Scientist: How does a small helical protein cover a broad, greasy surface while accommodating the charged side chains around it? That is the problem at this site on DNA primase, whose sequence here may be just one domain.

The target is: MCSSWKDIIYYKPKKKATQTFKIDIDCHLNEEEIDLFVKTRKAILSSLGFTLIDYRYFQTERGMHFWFIAHGELLDDKTKNLYQFLLGDDHHRFDINRRRIERGIPWQKANILFSRIIDRKRNYDCEFKLRTYKKYLEKIEGDKNDFINYAIKVMLYD

The starting minibinder is: MRRRPRSFRDYFLFIAERNEILALFVLLHVIQRLERRIRSRRGRRRFMRRVKRAFREAARGRISLADLIEALADAAQEAYERVYGR

Modelled complex:
């Protein structure tokens, strides 16, 4: 957020648009886990100034593809890619997109969800993500210290 | 906010200005993903030592949640540059 209203008085209204964030994850999620994933992504998007309008998903052989349709400030391509990373997009996709953007490839052509994603097997990373999604959602309406203590436990003792 | 995030670390601080717990949540996942991408064992160990030091200080009550998030964001920035910065 701007630190003062004067940043806004430059008389260049920030252009807003509905934008799609494409997320490739290496986990197969059941319906309950999809709900948790979407709720956490909605929260991240809201903190980034975006209102989630809709989402779609598709199960793949190695995980899932998500499309989050959200309204907010029109982003440049580098920032769109970073927002996808913050939403949990595959890091190889993030790096490929970065390189394509640097080469001047238009976002629509750069940001493609590939069926030939680098082979990954379900692993501790997927299970860690799901546990942490659940713990976060259980605590956002409750005592925030419970999530902080969970984070300390996971990072120091697991 | 008058300043737009300019660096990887600044996005976590940007999120934290609105919701510190959410910023910590995002940082947990980012740190794990970055650790797995640091190829050198020494580099991974150094990175995680830095992360654990910050959590230890927070657990001892020596730093605030905001300070923890900033320390973690700084560590993530360094690791991000190591992995993607070339």

Colleague: Burying nonpolar surface generally helps, whereas taking a charge out of water is costly unless it finds a partner. The structures and outcomes we discuss are computed rather than measured, so real binding may differ.

Scientist: Are the binder mutations R4L, R37A and R86Q likely to reinforce the interaction?

Colleague: Yes, it is predicted to strengthen, making this mutant the current lead. Ala37 still rests against the target's His91 but gives up arginine's hydrogen bonds to His91 and His92. Loop position 4 only grazes the target, and 86 has no lasting contact. Shedding positive charge may help, though no single mutation can take the credit.

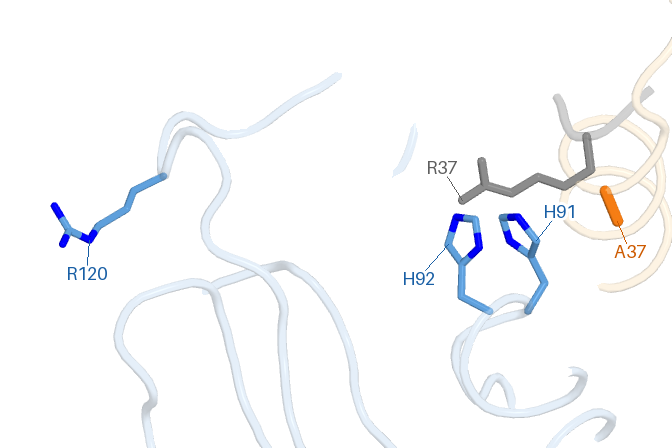
R37A beside target His91, His92 and Arg120, with the old side chain gray, the new one orange and target residues blue. Here and below, any dashes link polar atoms that lie close in one sampled model; the text counts only contacts that most of the models share.

Scientist: Rank F25L, L28Q and Y84A together against the current lead.

Colleague: The lead is predicted to bind far more strongly, and the mutant cannot be placed reliably. In the lead, Phe25 sits among target Tyr133, Tyr136 and Phe147, Leu28 meets Phe147, Ala151 and Met155, and Tyr84 lies against Phe94. Losing so much nonpolar surface probably explains it.

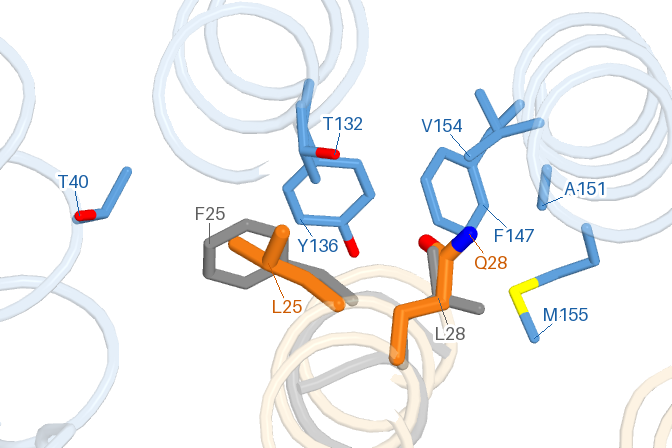
F25L and L28Q near target Tyr136, Phe147, Ala151 and Met155.

Scientist: Tell me whether L28A, L34F and K52R affect binding.

Colleague: They seem to: predicted binding weakens greatly. Ala28, on helix 2, reaches target Met155 but no longer Phe147 or Ala151. Phe34 keeps the contact with target Phe85, Arg52 only brushes Leu156, and the binder shifts. A gap left by the small alanine is a plausible cause.

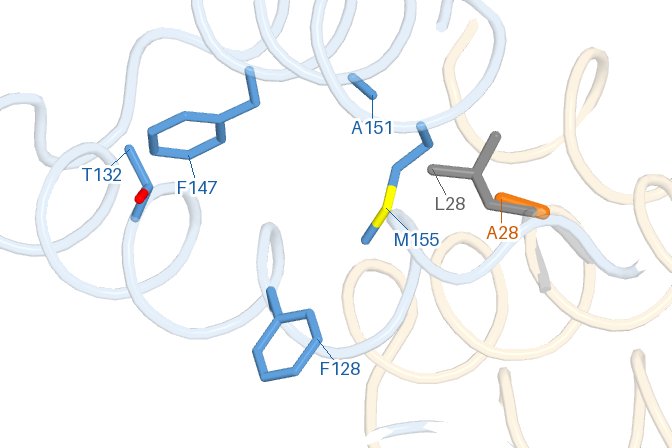
L28A near target Phe147, Ala151 and Met155.

Scientist: Are Q32R and A76V likely to reinforce the interaction?

Colleague: No, they are expected to undermine it. Gln32's hydrogen bond to target Asp125 goes, and arginine reaches Met155 and the Val154 backbone instead, perhaps a poor trade. Binder position 76 stays off the interface, though valine could affect the fold.

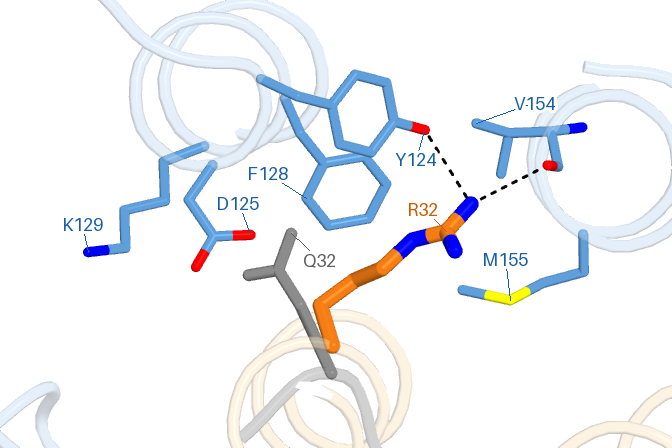
Q32R near target Asp125, Phe128, Val154 and Met155.

Scientist: Which binds more strongly, the current lead or a mutant with L28I and Y84T?

Colleague: The lead, by a wide predicted margin. Ile28 exchanges target Phe147 and Ala151 for Thr132. Thr84, on helix 4, holds target Arg98 but loses Phe94 and Asp95. Either the altered branching or the missing ring could be responsible.

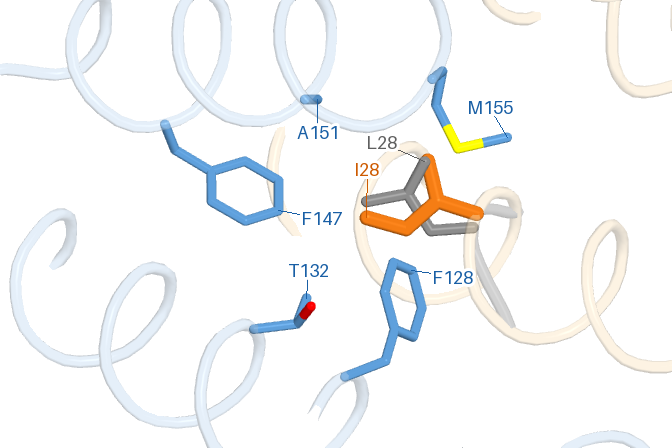
L28I near target Thr132, Phe147, Ala151 and Met155.

Scientist: Tell me whether R33A and E35T affect binding.

Colleague: They seem to: computed binding improves, and both join the current lead. Arg33 hydrogen-bonds to the backbone of target Gly88 and Asp89, but lies near the target's positive Lys129. Ala33 keeps just the contact with target Phe85, so relief of repulsion may outweigh the lost bonds. Position 35 has no stable target contact, though it could contribute indirectly.

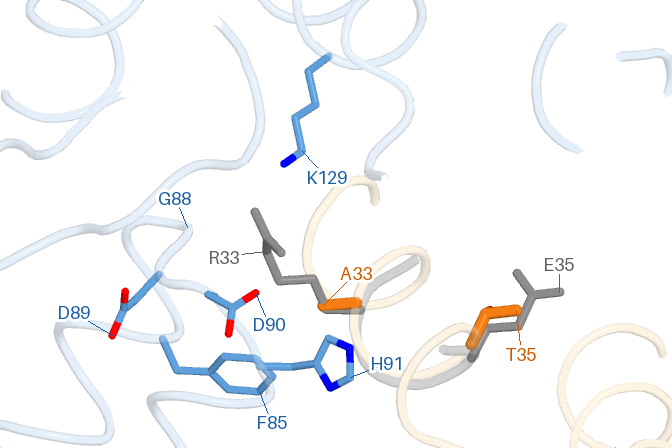
R33A and E35T with target Phe85, Gly88, Asp89 and Lys129.

Scientist: Is the interaction likely to be reinforced by Q32E, A58S and L65F?

Colleague: No, it is predicted to stay about the same, so the lead stands. Glu32 leaves target Phe128 and sits near the likewise negative Asp125. Ser58 loses a marginal touch on target Ile152, and Phe65 meets Ile148 as leucine does. These effects may be small or may cancel.

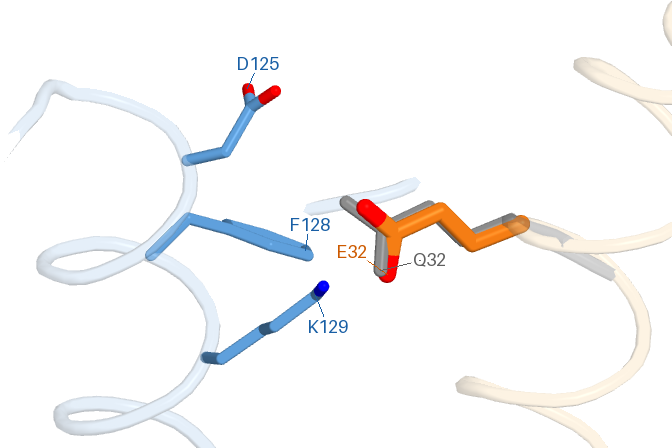
Q32E near target Asp125, Phe128 and Lys129.

Scientist: Rank A37S, F55Y and Y84D together against the current lead.

Colleague: The lead is modelled as much stronger. Asp84 gains a salt bridge to target Arg98 but loses Phe94 and Asp95. Tyr55 keeps phenylalanine's contacts while bringing a hydroxyl into nonpolar surroundings, and Ser37 scarcely reaches target His91. The salt bridge apparently cannot cover the combined cost.

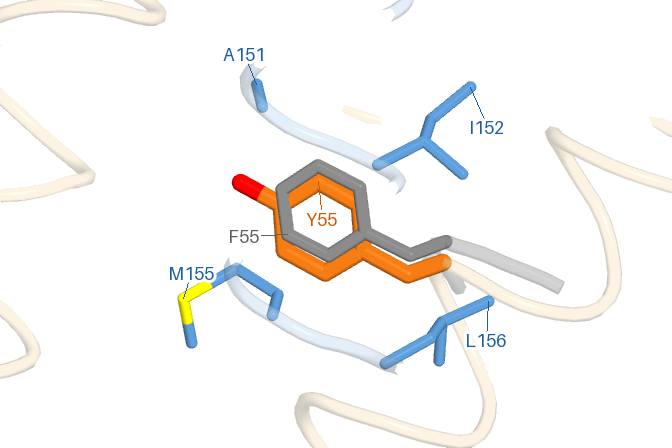
F55Y near target Ala151, Ile152, Met155 and Leu156.

Scientist: Do N19D, H29F and A37R affect binding?

Colleague: They seem to: predicted binding falls sharply. Yet Asp19 hydrogen-bonds to target Tyr136, Phe29 lies against Phe128 and Tyr133, and Arg37 pairs with Asp95. The contacts don't readily explain the fall. Possible costs are His29's lost hydrogen bond to the target's Leu86 backbone and Arg37's closeness to target Arg99.

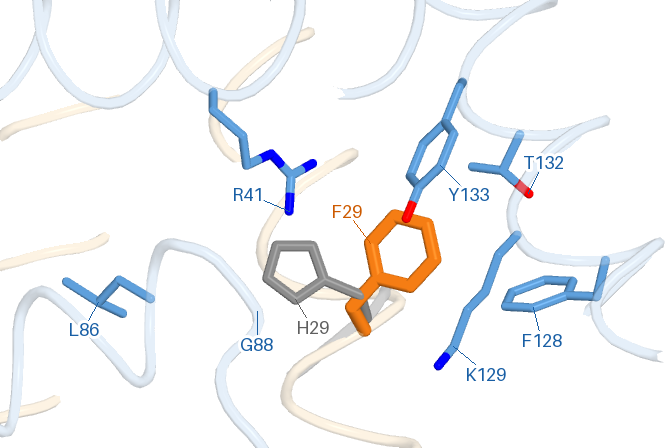
H29F near target Leu86, Phe128, Lys129, Thr132 and Tyr133.

Scientist: Are Y11I, L28I and F55H likely to reinforce the interaction?

Colleague: No, it is expected to weaken. Ile11 keeps tyrosine's partners, and Ile28 this time keeps leucine's and adds target Phe128. The more polar His55 loses target Ala151, and binder His29 loses its hydrogen bond. Those losses may matter, but the mutations can't be separated.

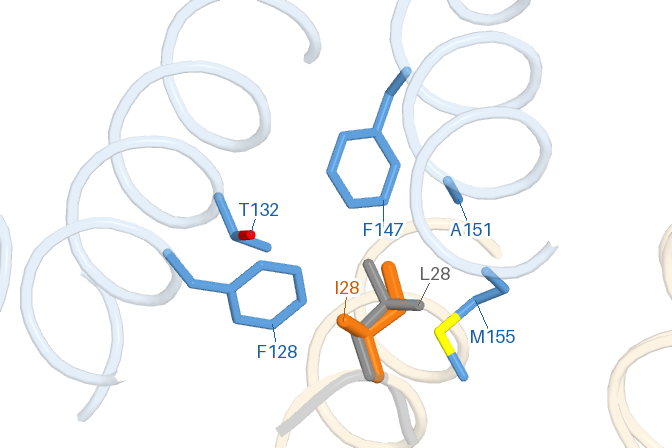
L28I near target Phe128, Phe147, Ala151 and Met155.

Scientist: How does A33G with R36E rank against the current lead?

Colleague: The lead is predicted to be far stronger. Gly33 loses target Phe85 and may loosen helix 2. Glu36 still meets target His91, but lacks arginine's contact with Tyr124 and hydrogen bond to the Asn123 backbone.

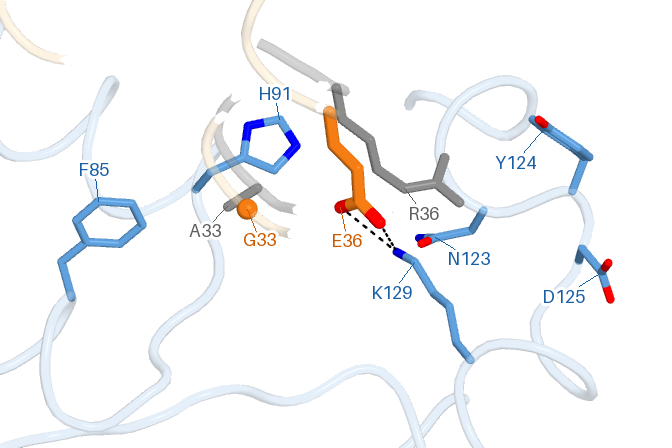
R36E and A33G near target Phe85, His91, Asn123 and Tyr124.

Scientist: Tell me whether L22G and F55W affect binding.

Colleague: They seem to: modelled binding is much weaker. Leu22 covers target Ala43, Ile44 and Tyr136, whereas glycine only skims Tyr136. The bulkier Trp55, on helix 3, loses target Leu156. A hole at one site and crowding at the other could explain why binder Ile21 and Leu24 also leave target Ile148.

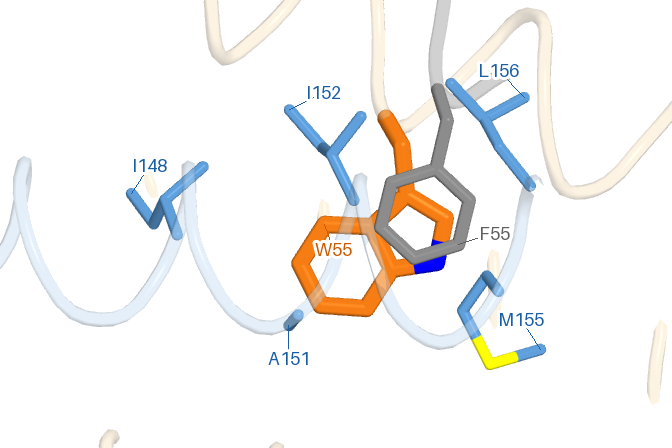
F55W near target Ile148, Ala151, Ile152, Met155 and Leu156.

Scientist: Would R2Q and L24F be likely to reinforce the interaction?

Colleague: No, they are predicted to undermine it severely. Position 2 is peripheral either way, and Phe24 keeps target Phe147, Ile148 and Ala151. On helix 1, however, Tyr11 loses target Leu82, and Ile15 loses Ser47 and Leu48. Perhaps the larger ring changes how the binder seats.

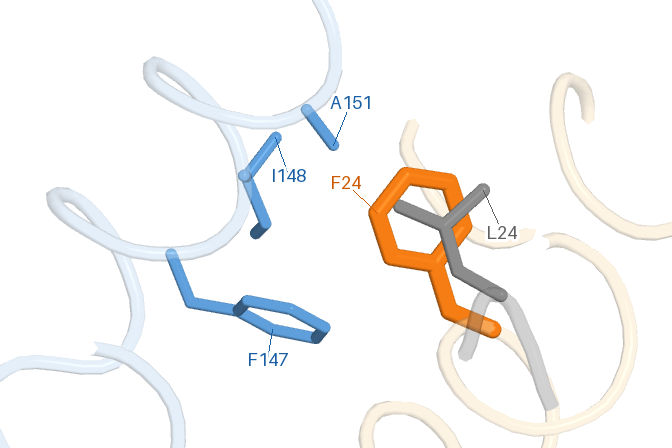
L24F near target Phe147, Ile148 and Ala151.

Scientist: Rank Y80F with Q86K against the current lead.

Colleague: They look equivalent in the predictions, so the lead is kept. Phe80 retains target Phe94 and adds Phe85, suggesting the hydroxyl is dispensable. Lys86 loses only a glancing contact with target Lys78.

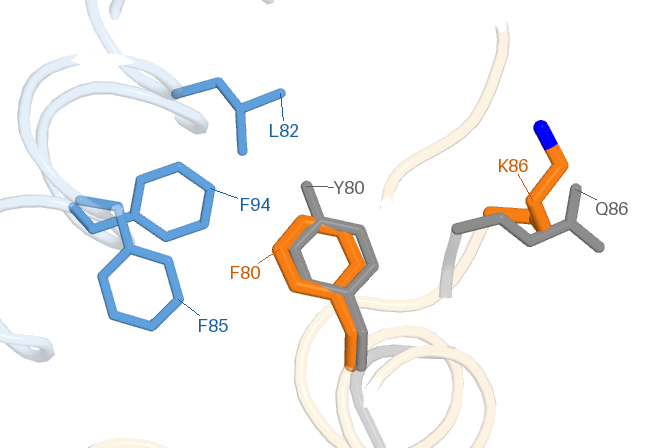
Y80F and Q86K with target Leu82, Phe85 and Phe94.

Scientist: Do I15L, F25K and A33S affect binding?

Colleague: They seem to: computed binding drops steeply. Lys25 keeps target Phe147 but leaves Thr40, Thr132, Tyr133 and Tyr136, hydrogen-bonding to the Lys139 backbone instead. A charge probably suits that aromatic pocket poorly. Leu15 also loses target Leu48, while Ser33 stays on Phe85.

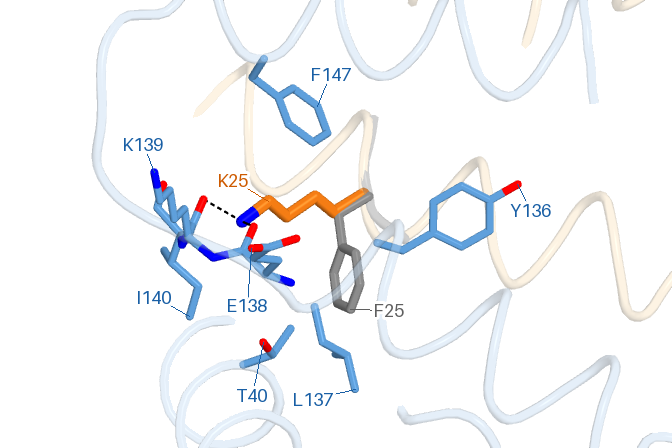
F25K near target Thr40, Tyr136, Lys139, Ile140 and Phe147.

Scientist: Which design is best overall?

Colleague: The one carrying R4L, R33A, E35T, R37A and R86Q, which is predicted to bind far better than the start, with a confidently modelled interface.

Its sequence is: MRRLPRSFRDYFLFIAERNEILALFVLLHVIQALTRAIRSRRGRRRFMRRVKRAFREAARGRISLADLIEALADAAQEAYERVYGQ

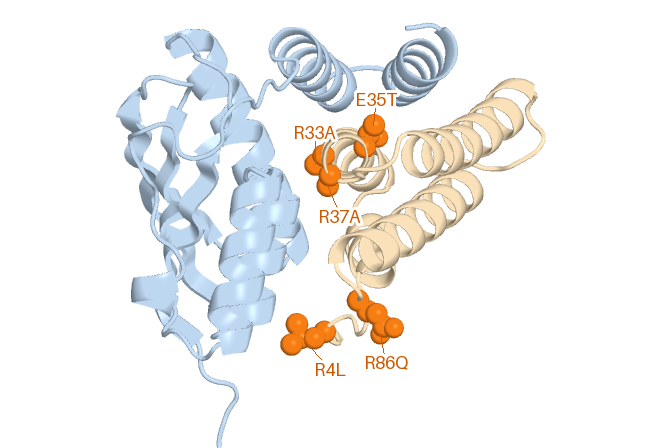
The final complex, with the target pale blue, the binder pale orange and side chains that differ from the start as orange spheres.

Scientist: So what does this target want from a binder?

Colleague: The predictions favor a closely fitted nonpolar face on helix 2, with aliphatic Ile21, Leu22, Leu24 and Leu28 around aromatic Phe25, covering target Ile44, Tyr136, Phe147 and their neighbors. They favor keeping the binder's Phe55 against target Ile152 and Met155, and its Tyr84 against Phe94, where either Tyr80 or Phe80 also serves. Helix 1 adds Tyr11 and Ile15 against target Leu82 and Leu48.

At the polar edge, they favor alanine over arginine at binder positions 33 and 37, while retaining His29 and Arg36, which hydrogen-bond to the target backbone. They disfavor mutants that shrink, enlarge or add polarity to the nonpolar face, or put glycine in helix 2, even when new contacts appear. Because the mutations come in groups, each preference for a single position remains an inference.